Substitutions in a nanobody against a Rieske protein

The target was a Rieske (2Fe-2S) protein from Cytophagales, possibly a single domain of it: MIKLFSSEEEATQQVPLGKSVLLRAADANGEEEKICLSHTKDGFFAVQNTCTHAGEDLHKGFINEQNEIVCPLHSYCFNLKTGHATRGNATSLKTYRLEWKNDEATNQKALFIDL

The starting nanobody, numbered sequentially rather than by an antibody scheme, was: QVQLVESGGGLVQPGGSLRLSCAASGSISSGNNRGWYRQAPGKQRELVAHILRSGKIYYADSVKGRFTISRDNAKNTVYLQMNSLKPEDTAVYYCNEDDNEGFVDFDPVPEGYGSWGQGTQVTVSS

Co-folded model of the target and the binder:
């Protein structure tokens, strides 16, 4: 796993509630991935950043009242927990597991991503 | 508990070259990932280059083809060869180590992303 943030405070400073950011990442084998990391009222979720309809960057969209990422190009909606399209006919997004772990150095919960 | 010491910074003219070194001490595993980051005045710290424990390498787009990261596990040292230097390369350069199973290119990079050295100044003056 990869440590993203050392605390909830740092995570919220980097990704404020209601916002999405792009993570450019590489796995242990060096395979590159683009990830949309979103901070919702239900916590953090990570999905592939490439919209499966037309390839637009999802982090440029917005999070609606149903905690869905809305693609800015054609307004396709995707459930951030499952990756499933909820408006439009599109292939599901790849999702990434996020985990809060206790950081022994700070005695705070750190956020990790599994690529 | 890990100590990282950068060296090799200095003043150089545009088009010049520098080689930075970062020695690690303490109980660092030679199997950790290593990286170089930089912070220009008034800017946030950004990625320059990262080398995974596997030897896979990632460069920021702004330095590809000009900078080369390498490591010497026997010496617990990572290097940054900087060629064709430009005034926009002027920054404090920090080395980093982490035990992650992969890499994330943050912009800006969180201070809790691994362990950091104290930095070495690189100045490219026109």
């Amino acid at each position: 796993m990869i440590k993203l943030f050392s605390s909830e405070e740092e995570a919220t400073q980097q990704v404020p509630l209601g916002k999405s950011v792009l993570l450019r990442a590489a796995d242990a084998n060096g395979e590159e991935e683009k990830i949309c990391l979103s901070h919702t009222k239900d916590g953090f979720f990570a999905v592939q950043n490439t919209c499966t309809h037309a390839g637009e960057d999802l982090h440029k969209g917005f999070i609606n009242e149903q905690n869905e990422i809305v693609c800015p190009l054609h307004s396709y909606c995707f459930n951030l927990k499952t990756g499933h399209a909820t408006r439009g006919n599109a292939t599901s997004l790849k999702t990434y597991r996020l985990e809060w772990k206790n950081d022994e150095a700070t005695n705070q919960k750190a956020l990790f991503i599994d690529l | 508990q890990v100590q990282l010491v950068e060296s090799g910074g200095g003043l150089v003219q545009p088009g010049g070259s520098l080689r930075l070194s970062c020695a690690a001490s303490g109980s660092i595993s030679s199997g950790n990932n290593r990286g170089w980051y930089r912070q220009a005045p008034g800017k946030q710290r950004e990625l320059v280059a990262h080398i995974l424990r596997s030897g896979k390498i990632y460069y920021a787009d702004s330095v590809k083809g000009r900078f080369t990261i390498s490591r010497d596990n026997a010496k617990n040292t990572v290097y940054l060869q900087m060629n064709s230097l430009k005034p926009e390369d002027t920054a404090v350069y920090y080395c980093n180590e982490d035990d992650n199973e992969g890499f994330v290119d943050f912009d800006p990079v969180p201070e809790g992303y691994g362990s950091w050295g104290q930095g070495t100044q690189v100045t490219v003056s026109s």

All structures and binding outcomes here were computed predictions, and none was measured in an experiment.

The first step combined K56->S in the binder's CDR2 with G102->V and V104->W in CDR3. K56 had grazed target G30, G102 had lain lightly against target I2 and A26 to A28, and V104 had packed on target I2, L4 and L23. The result was a large predicted loss. The model could no longer place the binder reliably. Crowding at 102 or 104 was plausible, but the three effects could not be separated, and the starting design remained the parent.

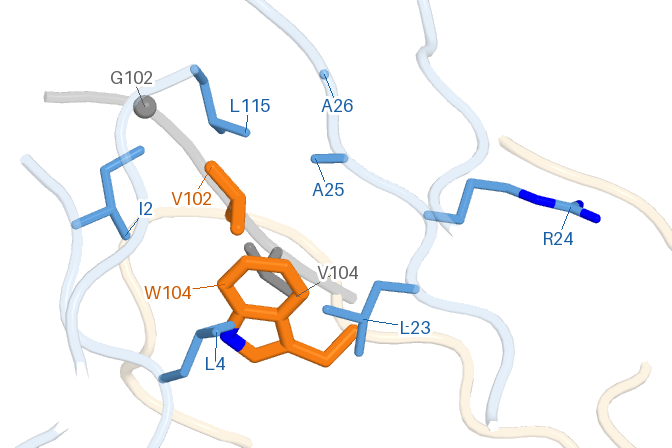
Binder V104->W and G102->V near target I2, L4, L23 and A26, with old side chains gray, new ones orange and target residues blue. The close-ups each come from a single predicted structure, whose polar contacts are dashed; the text counts only contacts that most of the models share.

Next came L52->F in CDR2 and F103->I in CDR3. L52 had brushed target D27, A28 and G30, while F103 had made a backbone hydrogen bond with target A26. This variant scored below the parent. F52 packed on D27 and A28, and I103 kept the backbone bond, but binder E101 lost its backbone pairing with target M1 and binder V104 left target I2. Either substitution might have shifted CDR3.

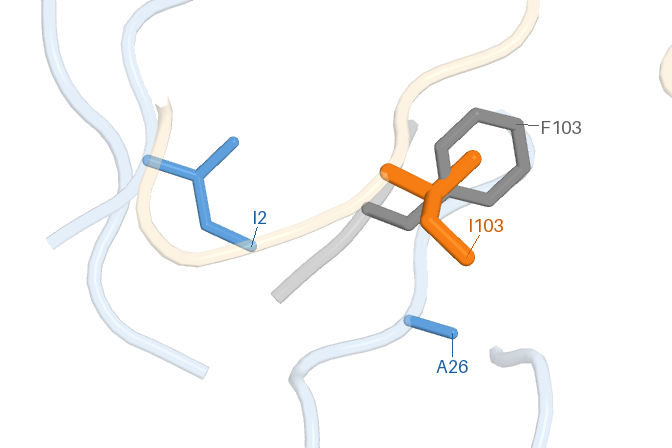
Binder F103->I with target I2 and A26.

Step three made N100->G and D105->N in CDR3. N100 had packed on target I2 and hydrogen-bonded to the backbone of K3, and D105 had paired its backbone with target R24. Predicted binding fell steeply, leaving no trustworthy pose. Losing the asparagine side chain, or the negative charge beside an arginine, could have been responsible.

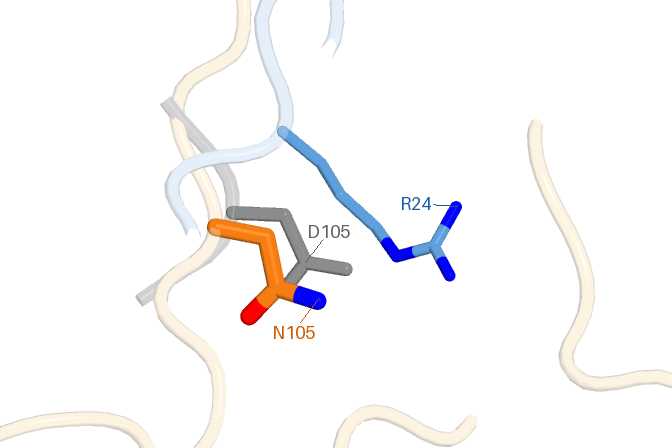
Binder D105->N beside target R24.

Step four paired S54->R in CDR2 with E101->D in CDR3. S54 had only skimmed target A28, and E101 had hydrogen-bonded to the backbone of target M1. The pair gave a predicted gain and became the parent. R54 packed on A28 and hydrogen-bonded to target N29, while D101 kept the M1 bonds and added a backbone bond with A28. Both reached the target's acidic loop, which might suit an arginine, though neither could claim the gain alone.

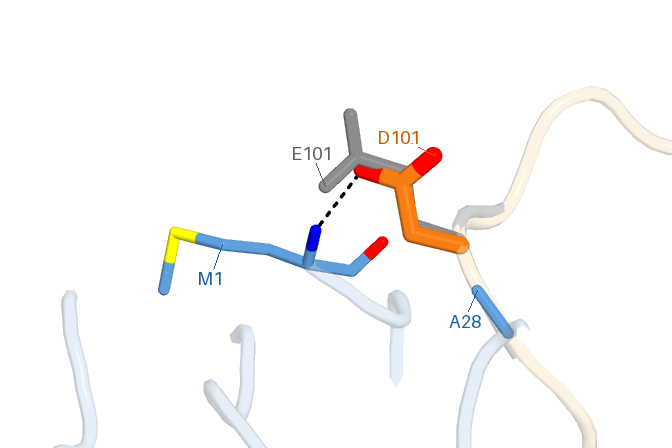
Binder E101->D with target M1 and A28.

R54->N and G112->S followed. R54 had held target A28 and N29, and G112, in CDR3, had made glancing contact with target K3, S6 and E10. The score was essentially unchanged, so the parent stayed. N54 hydrogen-bonded to the backbone of A28 and S112 to E10, while binder K56 left target G30 and binder E111 lost its backbone bond to E10. The new contacts may simply have offset the old.

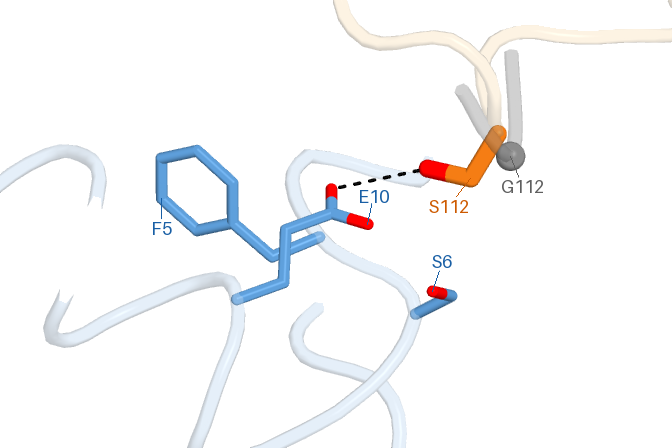
Binder G112->S near target F5, S6 and E10.

Step six was G102->L alone, at the glycine lying beside target I2 and A26 to A28. It was a far poorer predicted binder, with no dependable placement on the target. The likely explanation was that this spot had no room for a side chain, or that the loop needed a backbone shape that glycine adopts most easily.

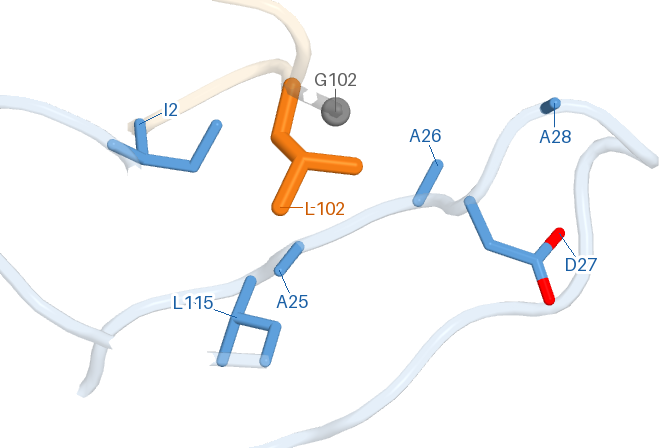
Binder G102->L among target I2, A25 to A28 and L115.

In step seven, F106->D replaced a CDR3 ring that had packed on target L4, F5 and L23. A large predicted loss followed, and the binding mode became uncertain. Aspartate would have put a charge against a hydrophobic patch, probably giving up water with nothing to pair with in return.

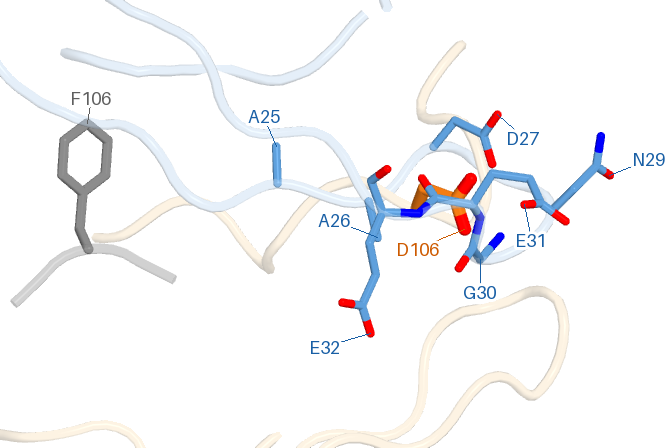
Binder F106->D, laid onto the parent's pose, with target A25 to D27 and N29 to E32.

Step eight joined G102->S with G112->S. The first glycine had sat near target I2 and A26 to A28, the second near target K3, S6 and E10. The variant scored far below the parent. S112 again bonded to E10, and S102 also brushed target L115, but binder D101 lost its hydrogen bonds to target M1. Since S112 had appeared in a neutral step, suspicion fell on 102, where even serine seemed to disturb the loop.

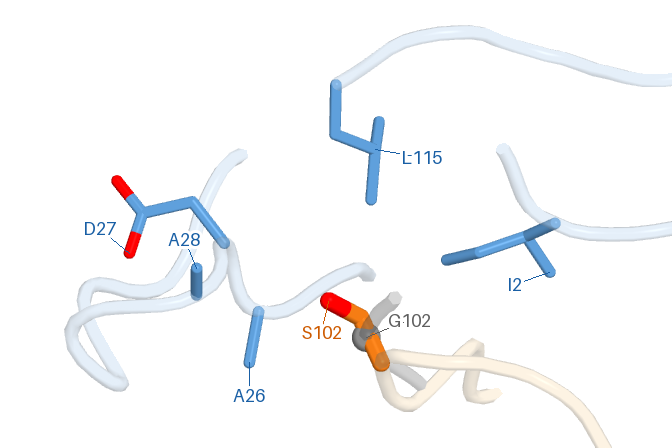
Binder G102->S with target I2, A26 to A28 and L115.

Step nine brought together L52->K, G102->P and F106->N. L52 and G102 had lightly touched the target around D27 and A28, and F106 had rested on target L4, F5 and L23. The predicted loss was again large, and no convincing complex emerged. Replacing the glycine and making 106 polar both echoed earlier losses, so little could be learned about the lysine.

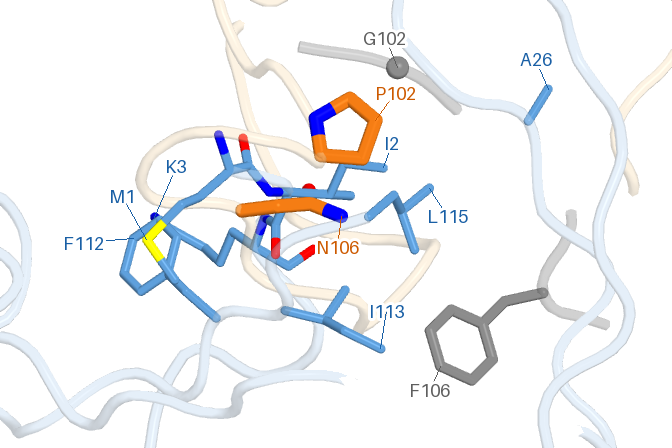
Binder G102->P and F106->N, laid onto the parent's pose, near target M1, I2, K3, A26 and L115.

Step ten tried D101->E with G112->S. D101 had bonded to the backbones of target M1 and A28, and G112 had hovered by target K3, S6 and E10. This was a better predicted binder, and both substitutions were carried forward. E101 kept a bond to M1, S112 bonded to E10, and binder F103 now packed on target A25 and A26, although binder R54 lost its bond to target N29. The hydroxyl at 112 and closer packing at 103 may have helped. Evidently aspartate at 101 was not essential.

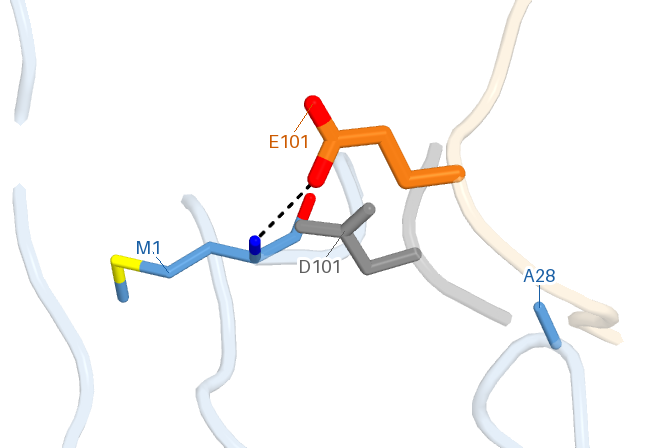
Binder D101->E with target M1 and A28.

Then came Y59->Q in CDR2 with E101->W and V104->R. Y59 had made no lasting target contact, E101 had bonded to the backbone of target M1, and V104 had packed on target I2. The design scored far below the parent and could not be positioned with confidence. An arginine on a hydrophobic surface was one plausible cause, and a bulky ring beside M1 another.

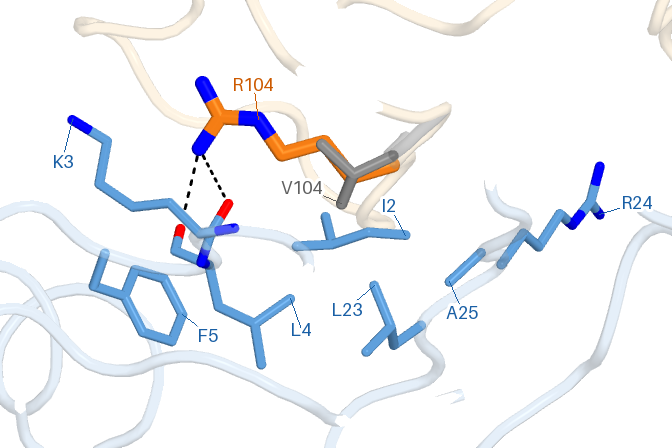
Binder V104->R near target I2, L4, F5 and L23.

Step twelve made only F106->L, where the ring had been packing on target L4 and F5. It produced a predicted gain and became the parent. L106 packed on target F5 and L23, and binder V104 regained contact with L4. Leucine preserved the hydrophobic character that aspartate and asparagine had lacked, and its smaller size perhaps let the neighboring valine settle in.

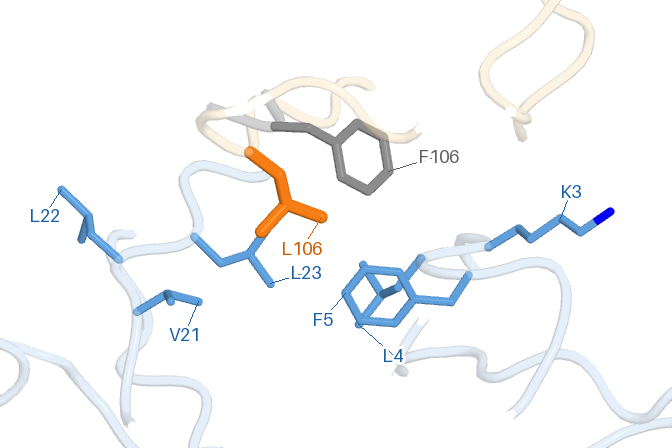
Binder F106->L against target L4, F5, V21 and L23.

Step thirteen combined L52->Y and D105->H. L52 had just grazed target D27, while D105 had formed both a backbone bond and a salt bridge with target R24. The combination was a much poorer predicted binder. H105 kept the backbone bond and packed on R24, but the salt bridge was gone. Y52 moved onto target A26, and binder F103 lost its packing on R24 to A26. The missing charge, competition between the rings, or both might have explained it.

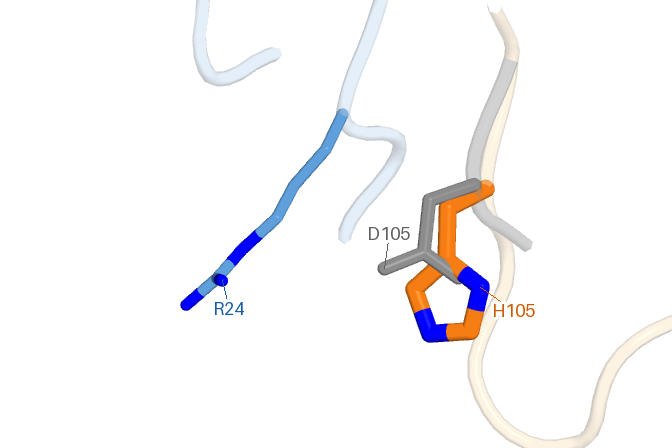
Binder D105->H beside target R24.

Step fourteen swapped two residues through F103->L and L106->F. F103 had covered target R24, A25, A26 and E32, and L106 had packed on target F5 and L23. A large predicted loss resulted. F106 packed on L4, F5 and L23, but L103 retained only the backbone bond with A26. Binder D105 lost its salt bridge and lay near the like-charged target E32. Reversing the previous gain probably cost something, and leucine seemed unable to replace the broad ring at 103.

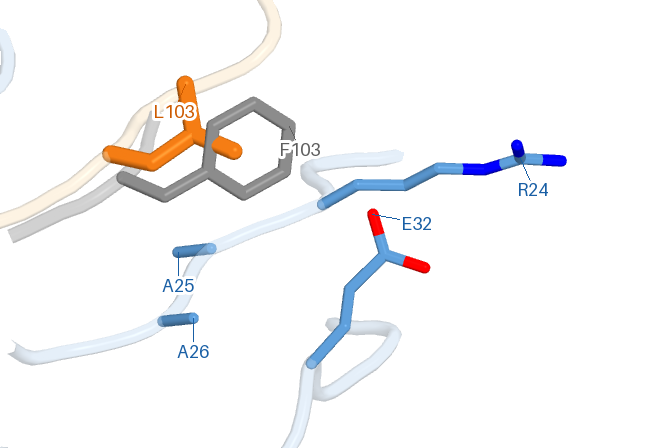
Binder F103->L with target R24, A25, A26 and E32.

In step fifteen, Y58->F removed the hydroxyl from a CDR2 residue that had packed on target A26 and hydrogen-bonded to the backbone of G30. It scored about level with the parent and was not kept. F58 packed on A26 and E32, suggesting that the hydroxyl was dispensable while the ring remained.

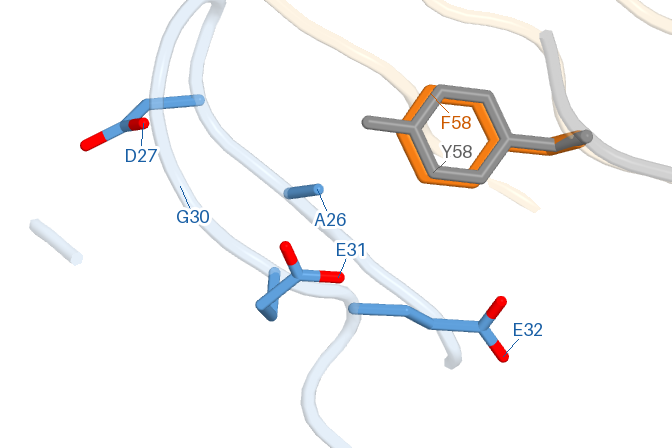
Binder Y58->F near target A26, G30 and E32.

Step sixteen made Y58->F together with Y59->F and, in CDR3, Y113->T. Y58 had contacted target A26 and G30, Y59 had faintly touched target R24, and Y113 had made no steady contact. The trio scored above the parent and replaced it. F58 again packed on A26 and E32, while neither F59 nor T113 engaged the target consistently. Because Y58->F alone had been neutral, the gain seemed to need one or both of the others, but the contacts did not explain it.

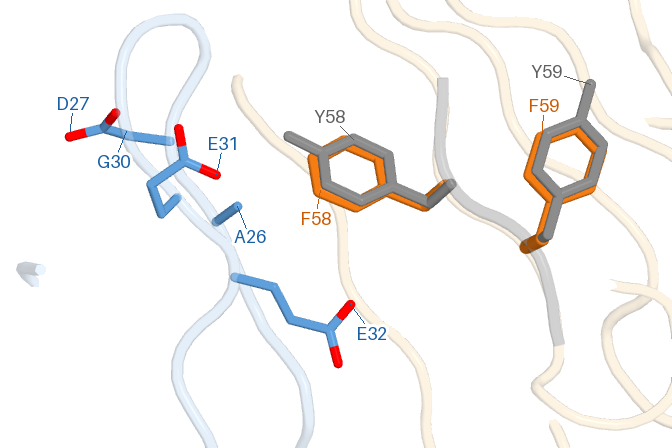
Binder Y58->F and Y59->F near target A26, G30 and E32.

Step seventeen made R54->F and F103->H. R54 by then only skirted target A28 and N29, whereas F103 lay across target R24 to A26 and E32. The predicted loss was large, and the pose became unreliable. A smaller, more polar ring at 103 was the likelier cause, although the phenylalanine at 54 could not be ruled out.

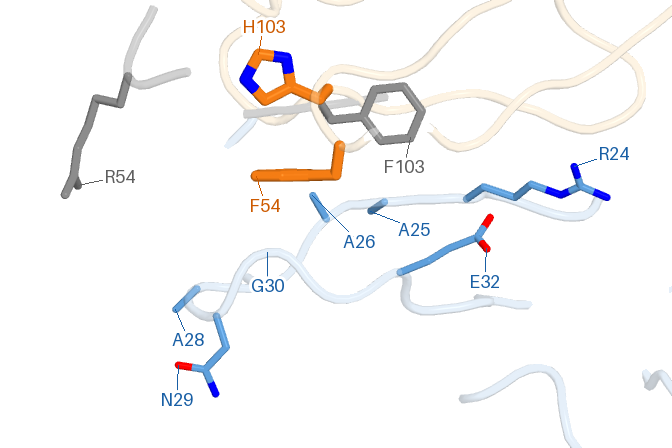
Binder F103->H and R54->F with target R24 to A26, A28, N29 and E32.

The best design was therefore the one from step sixteen, carrying S54->R, Y58->F, Y59->F, F106->L, G112->S and Y113->T. It was a far better predicted binder than the start, with a confidently modelled interface.

Its sequence was: QVQLVESGGGLVQPGGSLRLSCAASGSISSGNNRGWYRQAPGKQRELVAHILRRGKIFFADSVKGRFTISRDNAKNTVYLQMNSLKPEDTAVYYCNEDDNEGFVDLDPVPESTGSWGQGTQVTVSS

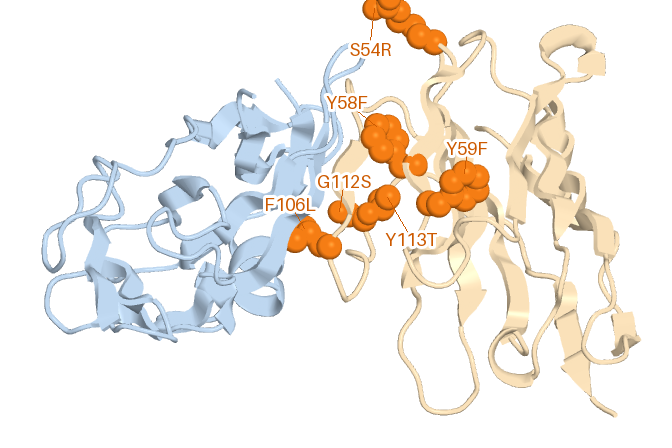
The whole final complex, with the target pale blue, the binder pale orange and the side chains changed from the start as orange spheres.

For this target, the predictions favored a CDR3 that paired its backbone at 103 and 105 with target A26 and R24, and covered target I2, L4, F5 and L23 with modest hydrophobic side chains, V104 and L106. They favored glycine at 102, phenylalanine at 103 and aspartate at 105 near target R24, although 103 and 105 were never changed alone. Binder N100 held target K3, while P110 and the small polar S112 met the region around target E10. In CDR2, an aromatic ring at 58 lay on target A26 and E32 and K56 paired with target E31, while framework D61 formed a salt bridge with target R24.

The predictions argued most clearly against a side chain at 102 or a charged or polar one at 106. Large residues at 104 and replacements for L52, F103 or D105 also accompanied predicted losses, though always alongside other substitutions.